The target is a stress-response A/B barrel domain-containing protein from Bacillota.

Target sequence: MTHYVLLKFKPGTDLDAVEASVRETYEKLDQLLPFLTDSVVFRNCVDRDSNADLMAVVQLDSSEHLNDYLTHPLHIQMAQDFKDALAARTSFDHN

Starting antibody Fv, numbered sequentially along each chain: VH: QVQLVQSGAEVKKPGESVKVSCKASGYDFTSYKMHWVRQAPGQGLEWMGWIFPVVDYAQYNEKFKGRVTITADKSTSTAYMELSSLRSEDTAVYYCARKGKGGAYWGQGTTVTVSS VL: DIQMTQSPSSLSASVGDRVTITCKASQNVYNYLAWYQQKPGKAPKLLISSTGTLQSGVPSRFSGSGSGTDFTLTISSLQPEDFATYFCQQSKNHILTFGQGTKVEIK

Predicted structure:
């Protein structure tokens, strides 16, 4: 199962710092979670109001583990770290 | 069991291109990045790039940008690395490797020789 | 970009010796450090992942330690099959960088 997350941040947010924090979190999760097979974080490259700023792609070996991934302390801490700067979050899952 | 089986050795002239294949079996091919690494005779290992087949996206070592193309065919579980405008310093063994915890699985290697 | 520097570049040792190889990263790579063994004409073989996690089928005389920028591979009692070249490899930010290698030769 592939989990996509699109994140949009408030104007004035240091996107380089946020991107680095998000990438570091997924590198740690990739090492810790056997059901997370691989991941990648992309930075938006086109300046449009309809675009998010970051996209994370997370490959899980089964949808059964989605909640274990979402509730992991490192995932929760990452969400807390950018909570005040976040403007929007959209997710999408497919098989 | 995870297996990565590469295409056979190639002899090329400067200015030509080479395309090396890596057929994967024993795991879900699209769920892991596939890396390409080369080793010149008597030298260390050099990372060339990876592809993540589920999103069909490749990232390259800047040194090779413009000369290397990494692709994947999901229907055959096969990754490809194409290196163009070959030079004598491109003579090396080329490996595919599956990223896991530190690139745990490697192909047998493909020797590419570039000579006039 | 992250550079990995191994020391020494080569060493000579006898069967039974304790061998220590070091690897230094140009910036913090956390614990994302692996060690490989390579014999002539063969693909590298993963020995240790995540700094100190011994891979299945790798003898317990191999161990890894360190964190951040400084890492060590130790062979507690060198065996005849251990004469090979050893590489460290970091994987921070989805980018791989290898050390230049350390050749372990028979004395």
């Amino acid at each position: 199962m592939t989990h996509y997350v699109l994140l949009k941040f408030k104007p004035g947010t240091d996107l380089d710092a946020v991107e680095a924090s998000v990438r570091e979190t997924y590198e740690k999760l990739d090492q810790l979670l056997p059901f997370l097979t691989d991941s990648v974080v992309f930075r938006n490259c086109v300046d449009r109001d309809s675009n998010a700023d970051l996209m994370a792609v997370v490959q899980l070996d089964s949808s059964e583990h989605l909640n274990d991934y979402l509730t992991h302390p490192l995932h929760i801490q990452m969400a807390q770290d950018f909570k005040d700067a976040l403007a929007a979050r959209t997710s999408f899952d497919h098989n | 069991q995870v297996q990565l089986v590469q295409s056979g050795a190639e002899v090329k002239k400067p200015g030509e291109s080479v395309k090396v294949s890596c057929k994967a079996s024993g795991y879900d091919f699209t769920s892991y990045k596939m890396h390409w690494v080369r080793q010149a005779p008597g030298q260390g290992l050099e990372w060339m790039g990876w592809i993540f087949p589920v999103v069909d996206y490749a990232q390259y070592n800047e040194k090779f940008k413009g000369r290397v193309t990494i692709t994947a065919d999901k229907s055959t579980s096969t990754a490809y690395m194409e290196l163009s405008s070959l030079r004598s310093e491109d003579t090396a063994v080329y490996y595919c490797a599956r990223k896991g915890k530190g690139g745990a699985y490697w192909g047998q290697g493909t020797t590419v020789t570039v000579s006039s | 970009d992250i550079q990995m520097t191994q020391s020494p570049s080569s060493l000579s040792a006898s069967v039974g010796d304790r061998v220590t190889i070091t690897c230094k990263a140009s910036q913090n790579v956390y614990n994302y450090l692996a060690w490989y063994q390579q014999k002539p004409g063969k693909a590298p073989k993963l020995l240790i992942s995540s700094t100190g996690t011994l891979q299945s089928g790798v003898p317990s005389r191999f161990s890894g330690s360190g964190s951040g920028t400084d890492f060590t591979l130790t062979i507690s009692s060198l065996q005849p099959e251990d004469f090979a070249t050893y590489f460290c490899q970091q994987s921070k930010n989805h980018i791989l960088t290898f050390g230049q290698g350390t050749k372990v030769e028979i004395k």

Every structure and binding outcome here was predicted, and none was measured.

The first mutant was heavy p.Phe52Trp + light p.His94Tyr. Phe52 in CDR-H2 lay against the target strand at Asp38, Ser39 and Val40, while His94 in CDR-L3 only grazed target Ser39 to Val41. Computed binding went up, and this became the parent sequence. Trp52 reached further, to target Val57 and Gln59. Tyr94 packed against target Arg23, Val40 and Val41 and hydrogen-bonded to the Val41 backbone. Either larger ring could have helped by covering more surface.

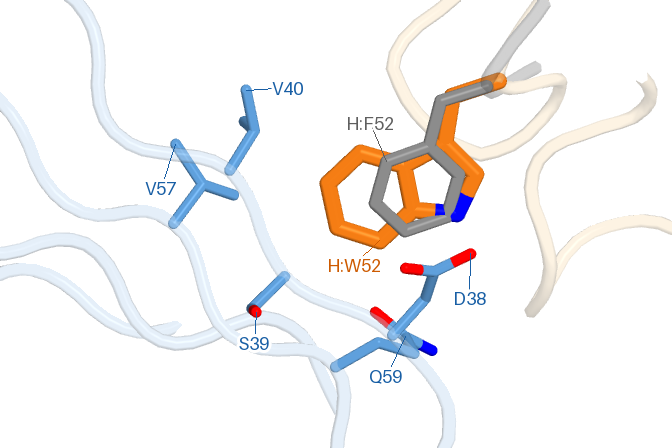
Heavy p.Phe52Trp beside target Asp38 to Val40, Val57 and Gln59, with the old side chain gray, the new one orange and target residues blue. The close-ups each come from a single predicted structure, whose polar contacts are dashed; the description keeps to bonds found in a majority of the models.

Light p.Ser49Tyr + p.Tyr94Val paired a framework position that had no stable target contact with the tyrosine at target Arg23, Val40 and Val41. The mutant underperformed in silico. Tyr49 found no partner, and Val94 only brushed target Ser39, so the missing ring and hydrogen bond were the likelier cause.

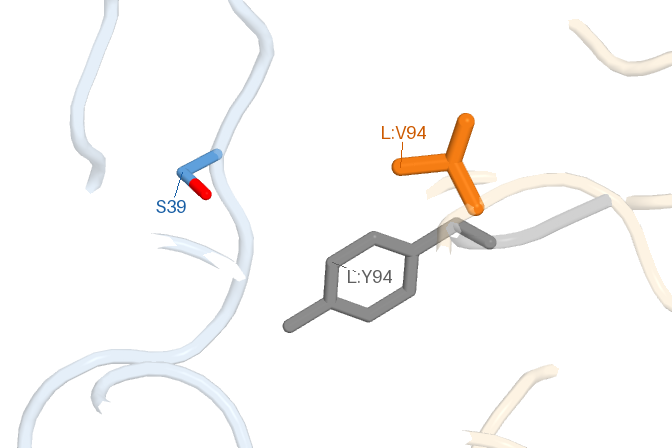
Light p.Tyr94Val near target Ser39, with the old binder laid onto the new pose.

Heavy p.Lys99Gly + light p.Tyr32Arg replaced a CDR-H3 lysine that formed salt bridges with target Asp30 and Asp38, and a CDR-L1 tyrosine resting on target Ala20 and Arg23. The pair came out behind in the prediction. The pose moved and Arg32 paired with target Asp30, but Gly99 held nothing. The new salt bridge apparently did not make up for the lost contacts.

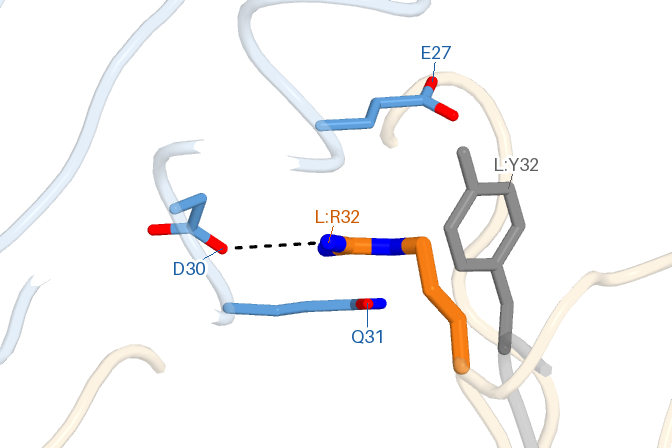
Light p.Tyr32Arg with target Glu27, Asp30 and Gln31, the old binder overlaid on the new pose.

Light p.Tyr30Lys altered a CDR-L1 residue that touched Asp16 and Ala20 on the target helix. Computed binding stayed about level, and the parent sequence was kept. In a shifted pose, Lys30 formed a salt bridge with target Glu24, seemingly an even trade for the tyrosine's packing and hydrogen bond.

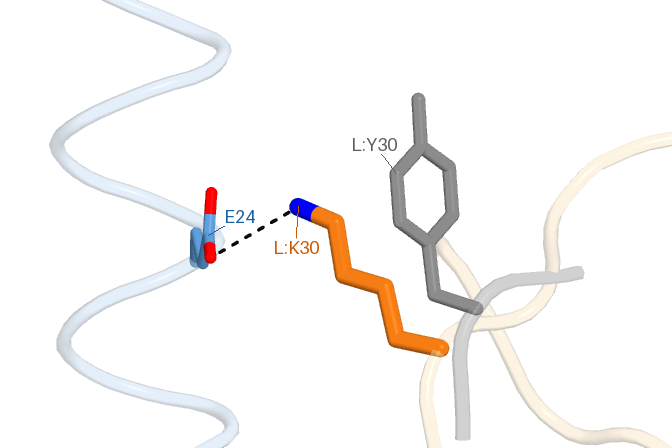
Light p.Tyr30Lys and target Glu24, with the old binder superposed on the new pose.

Next came heavy p.Lys33Asn + p.Lys101Arg. Lys33 in CDR-H1 formed a salt bridge with target Asp38. Lys101 in CDR-H3 paired with target Asp30 and hydrogen-bonded to the backbone of Asp30, Leu33 and Leu36. The mutant was predicted to bind far worse and had no reliable pose. Asparagine gave up a charge, and arginine may have fitted poorly among backbone oxygens suited to lysine's compact tip, but the two effects could not be separated.

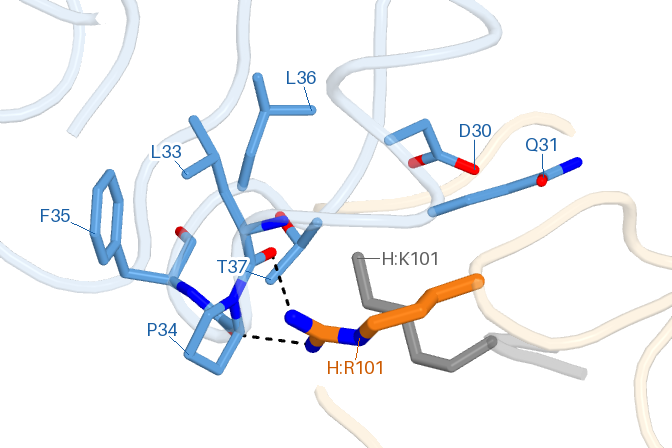
Heavy p.Lys101Arg near target Asp30 to Thr37.

Heavy p.Tyr32Ser + p.Trp52Ile exchanged the CDR-H1 ring on target Thr37 and the ring spanning target Asp38 to Val40, Val57 and Gln59. Computed binding dropped sharply, and the complex could not be modelled with confidence. Shrinking both side chains probably removed too much packing against the sheet.

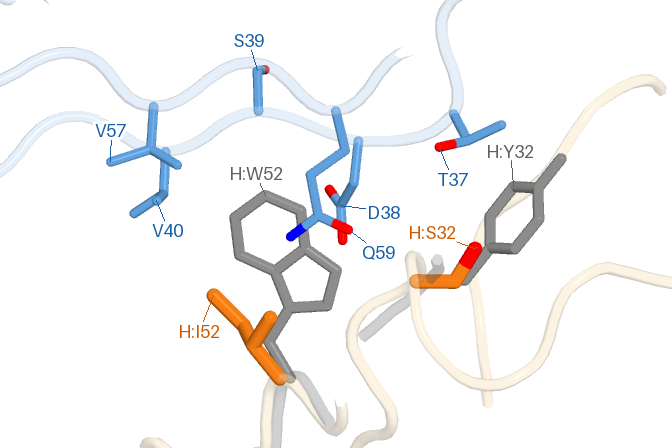
Heavy p.Tyr32Ser + p.Trp52Ile with target Thr37 to Val40, Val57 and Gln59.

Light p.Tyr94Ile changed only the residue that bridged the target's helix at Arg23 and its strand at Val41. It was computed to be strongly unfavorable. Ile94 scarcely reached target Ser39 and Val40, and light Ser91 lost a hydrogen bond to target Arg23. Hydrophobicity alone seemed insufficient without tyrosine's reach and hydroxyl.

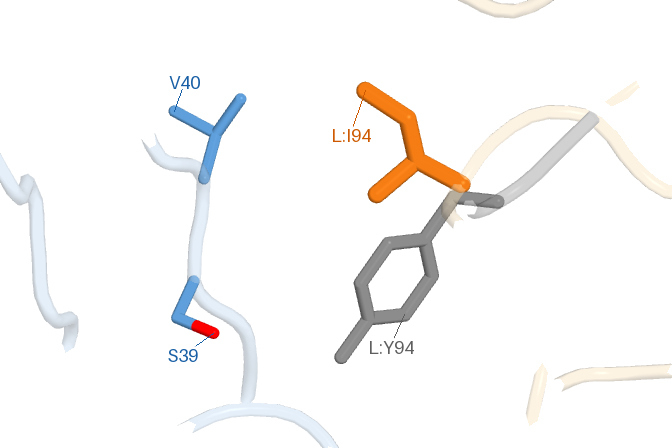
Light p.Tyr94Ile near target Ser39 and Val40, with the old binder laid onto the new pose.

Heavy p.Lys33Arg concerned the lysine that paired with target Asp38, lay against Val40 and hydrogen-bonded to the Ser39 backbone. It outperformed in silico and became the parent sequence. Arg33 kept the salt bridge and packing but lost the bond to target Ser39. The contacts did not explain the gain, though arginine's flat guanidinium group can pair well with a carboxylate.

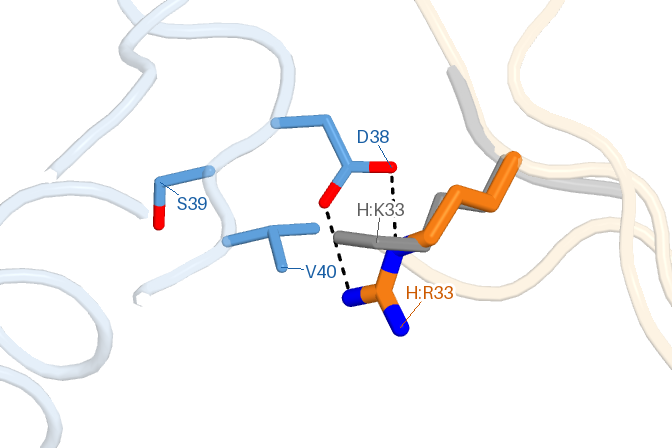
Heavy p.Lys33Arg beside target Asp38, Ser39 and Val40.

Heavy p.Val54Leu lengthened a CDR-H2 side chain resting on target Gln59. The mutant came out far behind in the prediction. Leu54 still touched Gln59, but heavy Arg33 lost its packing on target Val40, and light Tyr30 and Tyr32 lost contacts with target Ala20. The extra bulk may have subtly altered how the antibody sat.

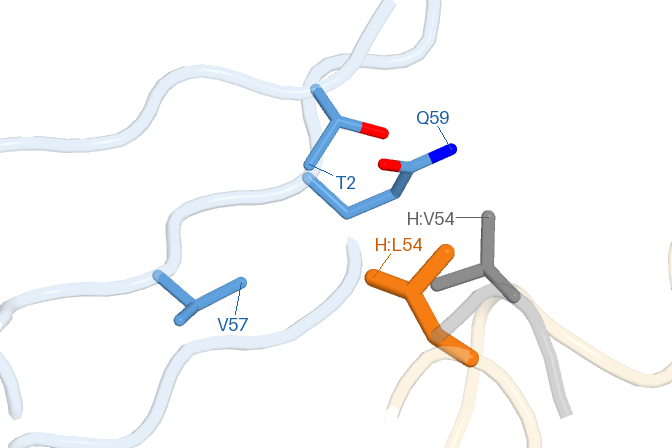
Heavy p.Val54Leu with target Thr2, Val57 and Gln59.

Heavy p.Val54Leu + light p.Tyr32Phe combined that change with one at the tyrosine that lay on target Arg23 and hydrogen-bonded to the Ala20 backbone. The prediction roughly matched the parent sequence, which was retained. Leu54 stayed on target Gln59, while Phe32 spread along target Ala20, Arg23, Glu24 and Glu27. Given the result for Leu54 alone, the phenylalanine appeared to offset its cost.

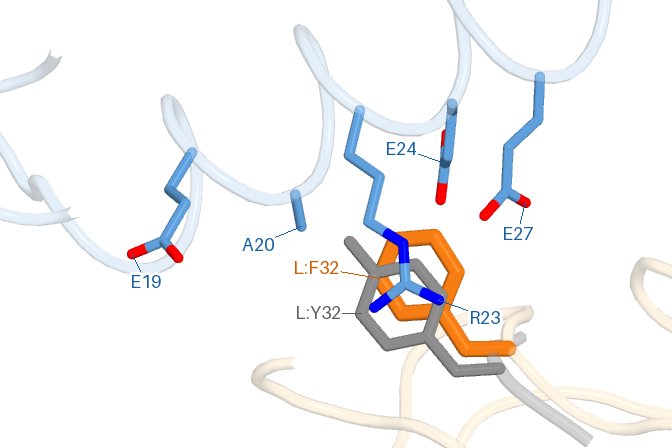
Light p.Tyr32Phe beside target Glu19, Ala20, Arg23, Glu24 and Glu27.

Light p.Tyr94Ile was then tried alongside the inherited heavy Arg33, with Tyr94 still contacting target Arg23, Val40 and Val41. Computed binding again went down steeply. Ile94 touched only target Phe42, and light Ser91 lost its hydrogen bonds to target Arg23, suggesting that the tyrosine also supported neighboring contacts.

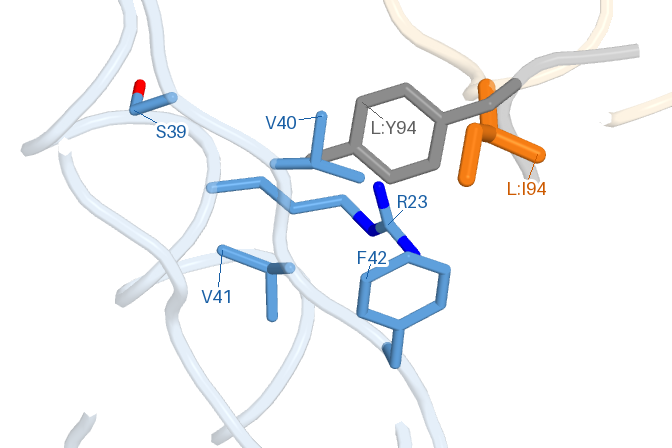
Light p.Tyr94Ile with target Arg23 and Ser39 to Phe42.

Light p.Tyr94Asn put a small polar residue at the same site between target Arg23 and Val41. It was predicted to bind worse, though the drop was smaller than with isoleucine. Asn94 hydrogen-bonded to target Arg23 and the Val41 backbone but lacked the ring's packing. Both kinds of contact therefore seemed to matter.

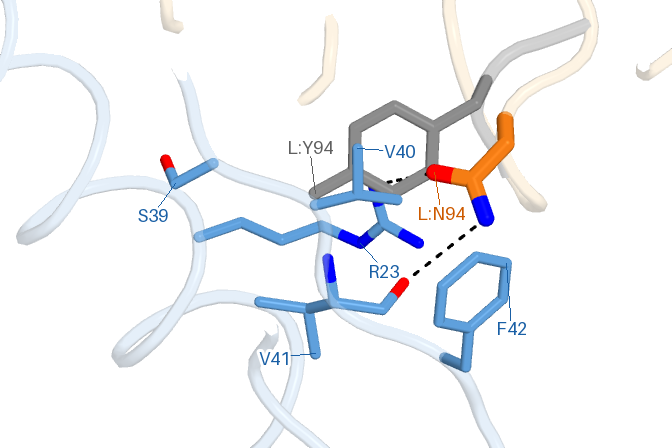
Light p.Tyr94Asn with target Arg23 and Ser39 to Phe42.

Heavy p.Tyr32Arg + light p.Tyr94Ser replaced the tyrosines on target Thr37 and on target Arg23, Val40 and Val41. The mutant underperformed by a wide margin in silico. Arg32 gained a salt bridge to target Asp30, but Ser94 made only a hydrogen bond to target Arg23. Losing the light-chain ring probably contributed, although the arginine's share was unknown.

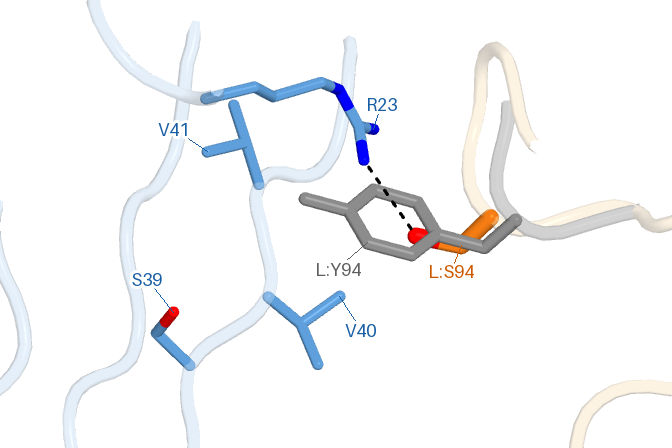
Light p.Tyr94Ser near target Arg23 and Ser39 to Val41.

Heavy p.Tyr57Glu + light p.Tyr30Phe involved a CDR-H2 ring against target Phe42 and a CDR-L1 ring against target Ala20. The combination was computed to be unfavorable. Both new residues kept those partners, so the contacts offered little explanation. A carboxylate may have been a poor neighbor for a phenyl ring on this acidic target.

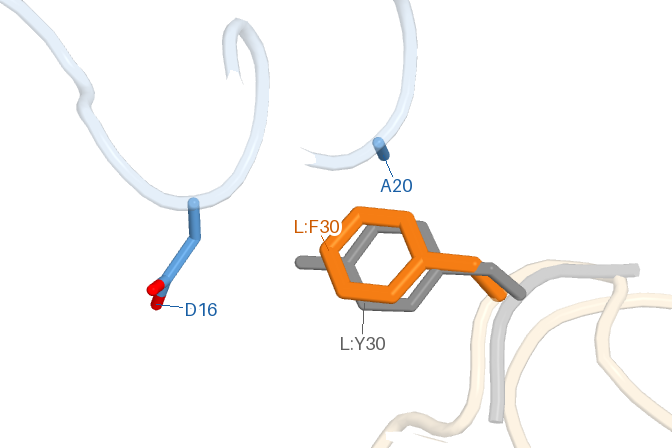
Light p.Tyr30Phe near target Asp16 and Ala20.

Heavy p.Arg33Trp + p.Tyr57Leu changed the residues paired with target Asp38 and packed against target Phe42. The mutant was predicted to bind much worse. Both retained their packing, but Trp33 could not form the salt bridge. That loss was a plausible cause, though Leu57 may have added to it.

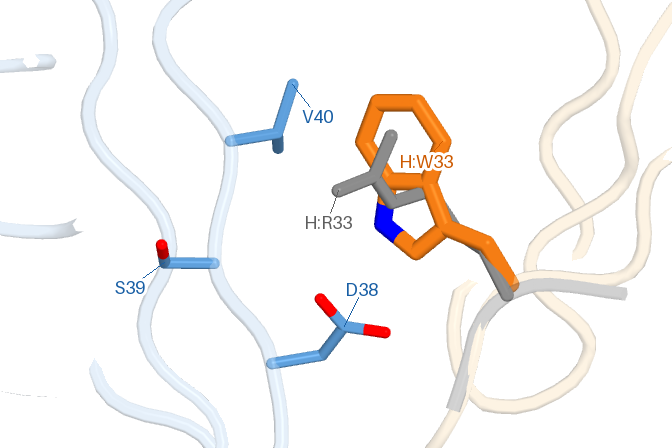
Heavy p.Arg33Trp beside target Asp38, Ser39 and Val40.

Light p.Tyr32Phe, on its own, removed the hydroxyl from the residue contacting target Arg23 and the Ala20 backbone. It came out ahead in the prediction and became the parent sequence. Phe32 lay along target Ala20, Arg23, Glu24 and Glu27, while light Tyr30 gained contact with target Ala17 and light Asn31 with target Glu24. Giving up the hydrogen bond probably let CDR-L1 settle more broadly on the helix.

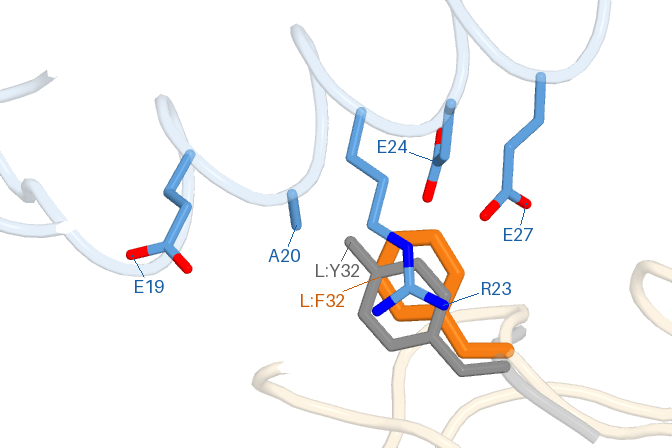
Light p.Tyr32Phe with target Glu19, Ala20, Arg23, Glu24 and Glu27.

Heavy p.Ser31His enlarged a CDR-H1 residue that touched target Thr37 and hydrogen-bonded to it through the backbone. Computed binding was essentially unchanged, so the change was not adopted. His31 reached target Gln59 and Asp61 and hydrogen-bonded to Gln59, but lost the bond to Thr37, apparently a balanced exchange.

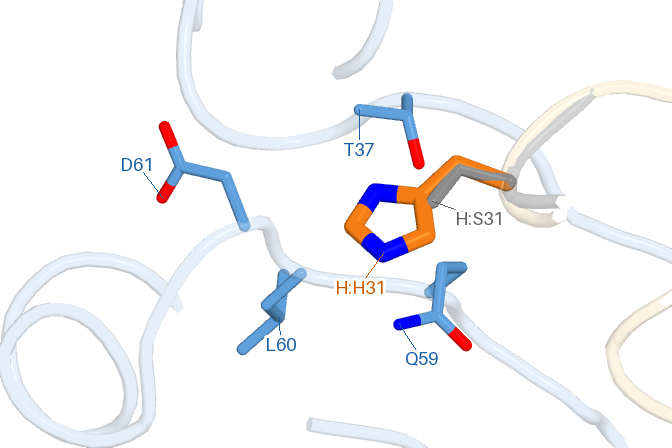
Heavy p.Ser31His near target Thr37 and Gln59 to Asp61.

Heavy p.Trp52Phe restored the original residue where tryptophan covered target Asp38 to Val40 and Val57. The mutant performed about equally in silico, and Trp52 stayed. Phe52 touched only target Asp38 and Val40, while heavy Ser31 and Val55 picked up contacts nearby. Either ring seemed adequate, hinting that light Tyr94 supplied much of the first mutant's gain.

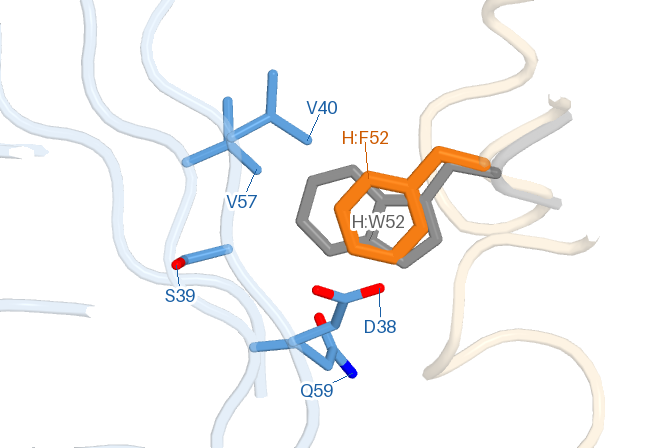
Heavy p.Trp52Phe with target Asp38 to Val40, Val57 and Gln59.

The best design carried heavy p.Lys33Arg + p.Phe52Trp and light p.Tyr32Phe + p.His94Tyr. It was predicted to bind far better than the starting antibody, with a confidently modelled interface.

Final sequence: VH: QVQLVQSGAEVKKPGESVKVSCKASGYDFTSYRMHWVRQAPGQGLEWMGWIWPVVDYAQYNEKFKGRVTITADKSTSTAYMELSSLRSEDTAVYYCARKGKGGAYWGQGTTVTVSS VL: DIQMTQSPSSLSASVGDRVTITCKASQNVYNFLAWYQQKPGKAPKLLISSTGTLQSGVPSRFSGSGSGTDFTLTISSLQPEDFATYFCQQSKNYILTFGQGTKVEIK

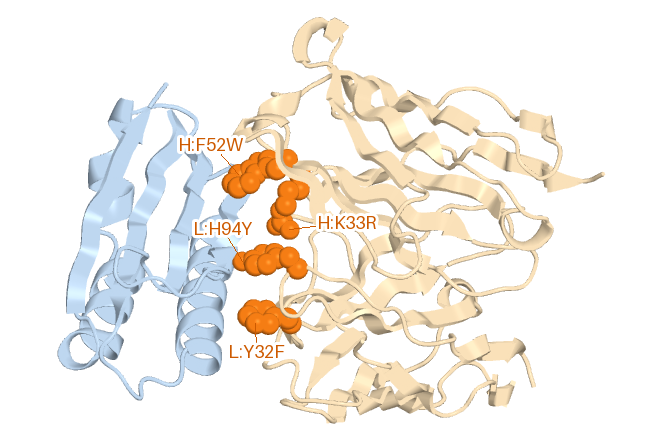
The whole final complex, with the target pale blue, the binder pale orange and side chains that differ from the start as orange spheres.

Against this target, the predictions favor aromatic packing across the helix and neighboring strand, with positive charges at Asp38 and Asp30. Light position 94 did best with tyrosine, which both packs between target Arg23 and Val41 and bonds to the strand's backbone. Light position 32 preferred phenylalanine along the helix. On the heavy chain, the favored arrangement was arginine at 33 facing target Asp38, lysine at 101 facing target Asp30 and the adjoining loop, and either tryptophan or phenylalanine at 52 over the strand.

Light position 30 and heavy position 31 each tolerated a substitution without predicted gain. The predictions argue against non-aromatic residues at light 94 and leucine at heavy 54. Replacing heavy Tyr32, Tyr57, Lys99 or Lys101, or removing the charge at heavy 33, also looked risky, although those changes were tried only in pairs. A new salt bridge that came at the cost of an aromatic ring never improved computed binding.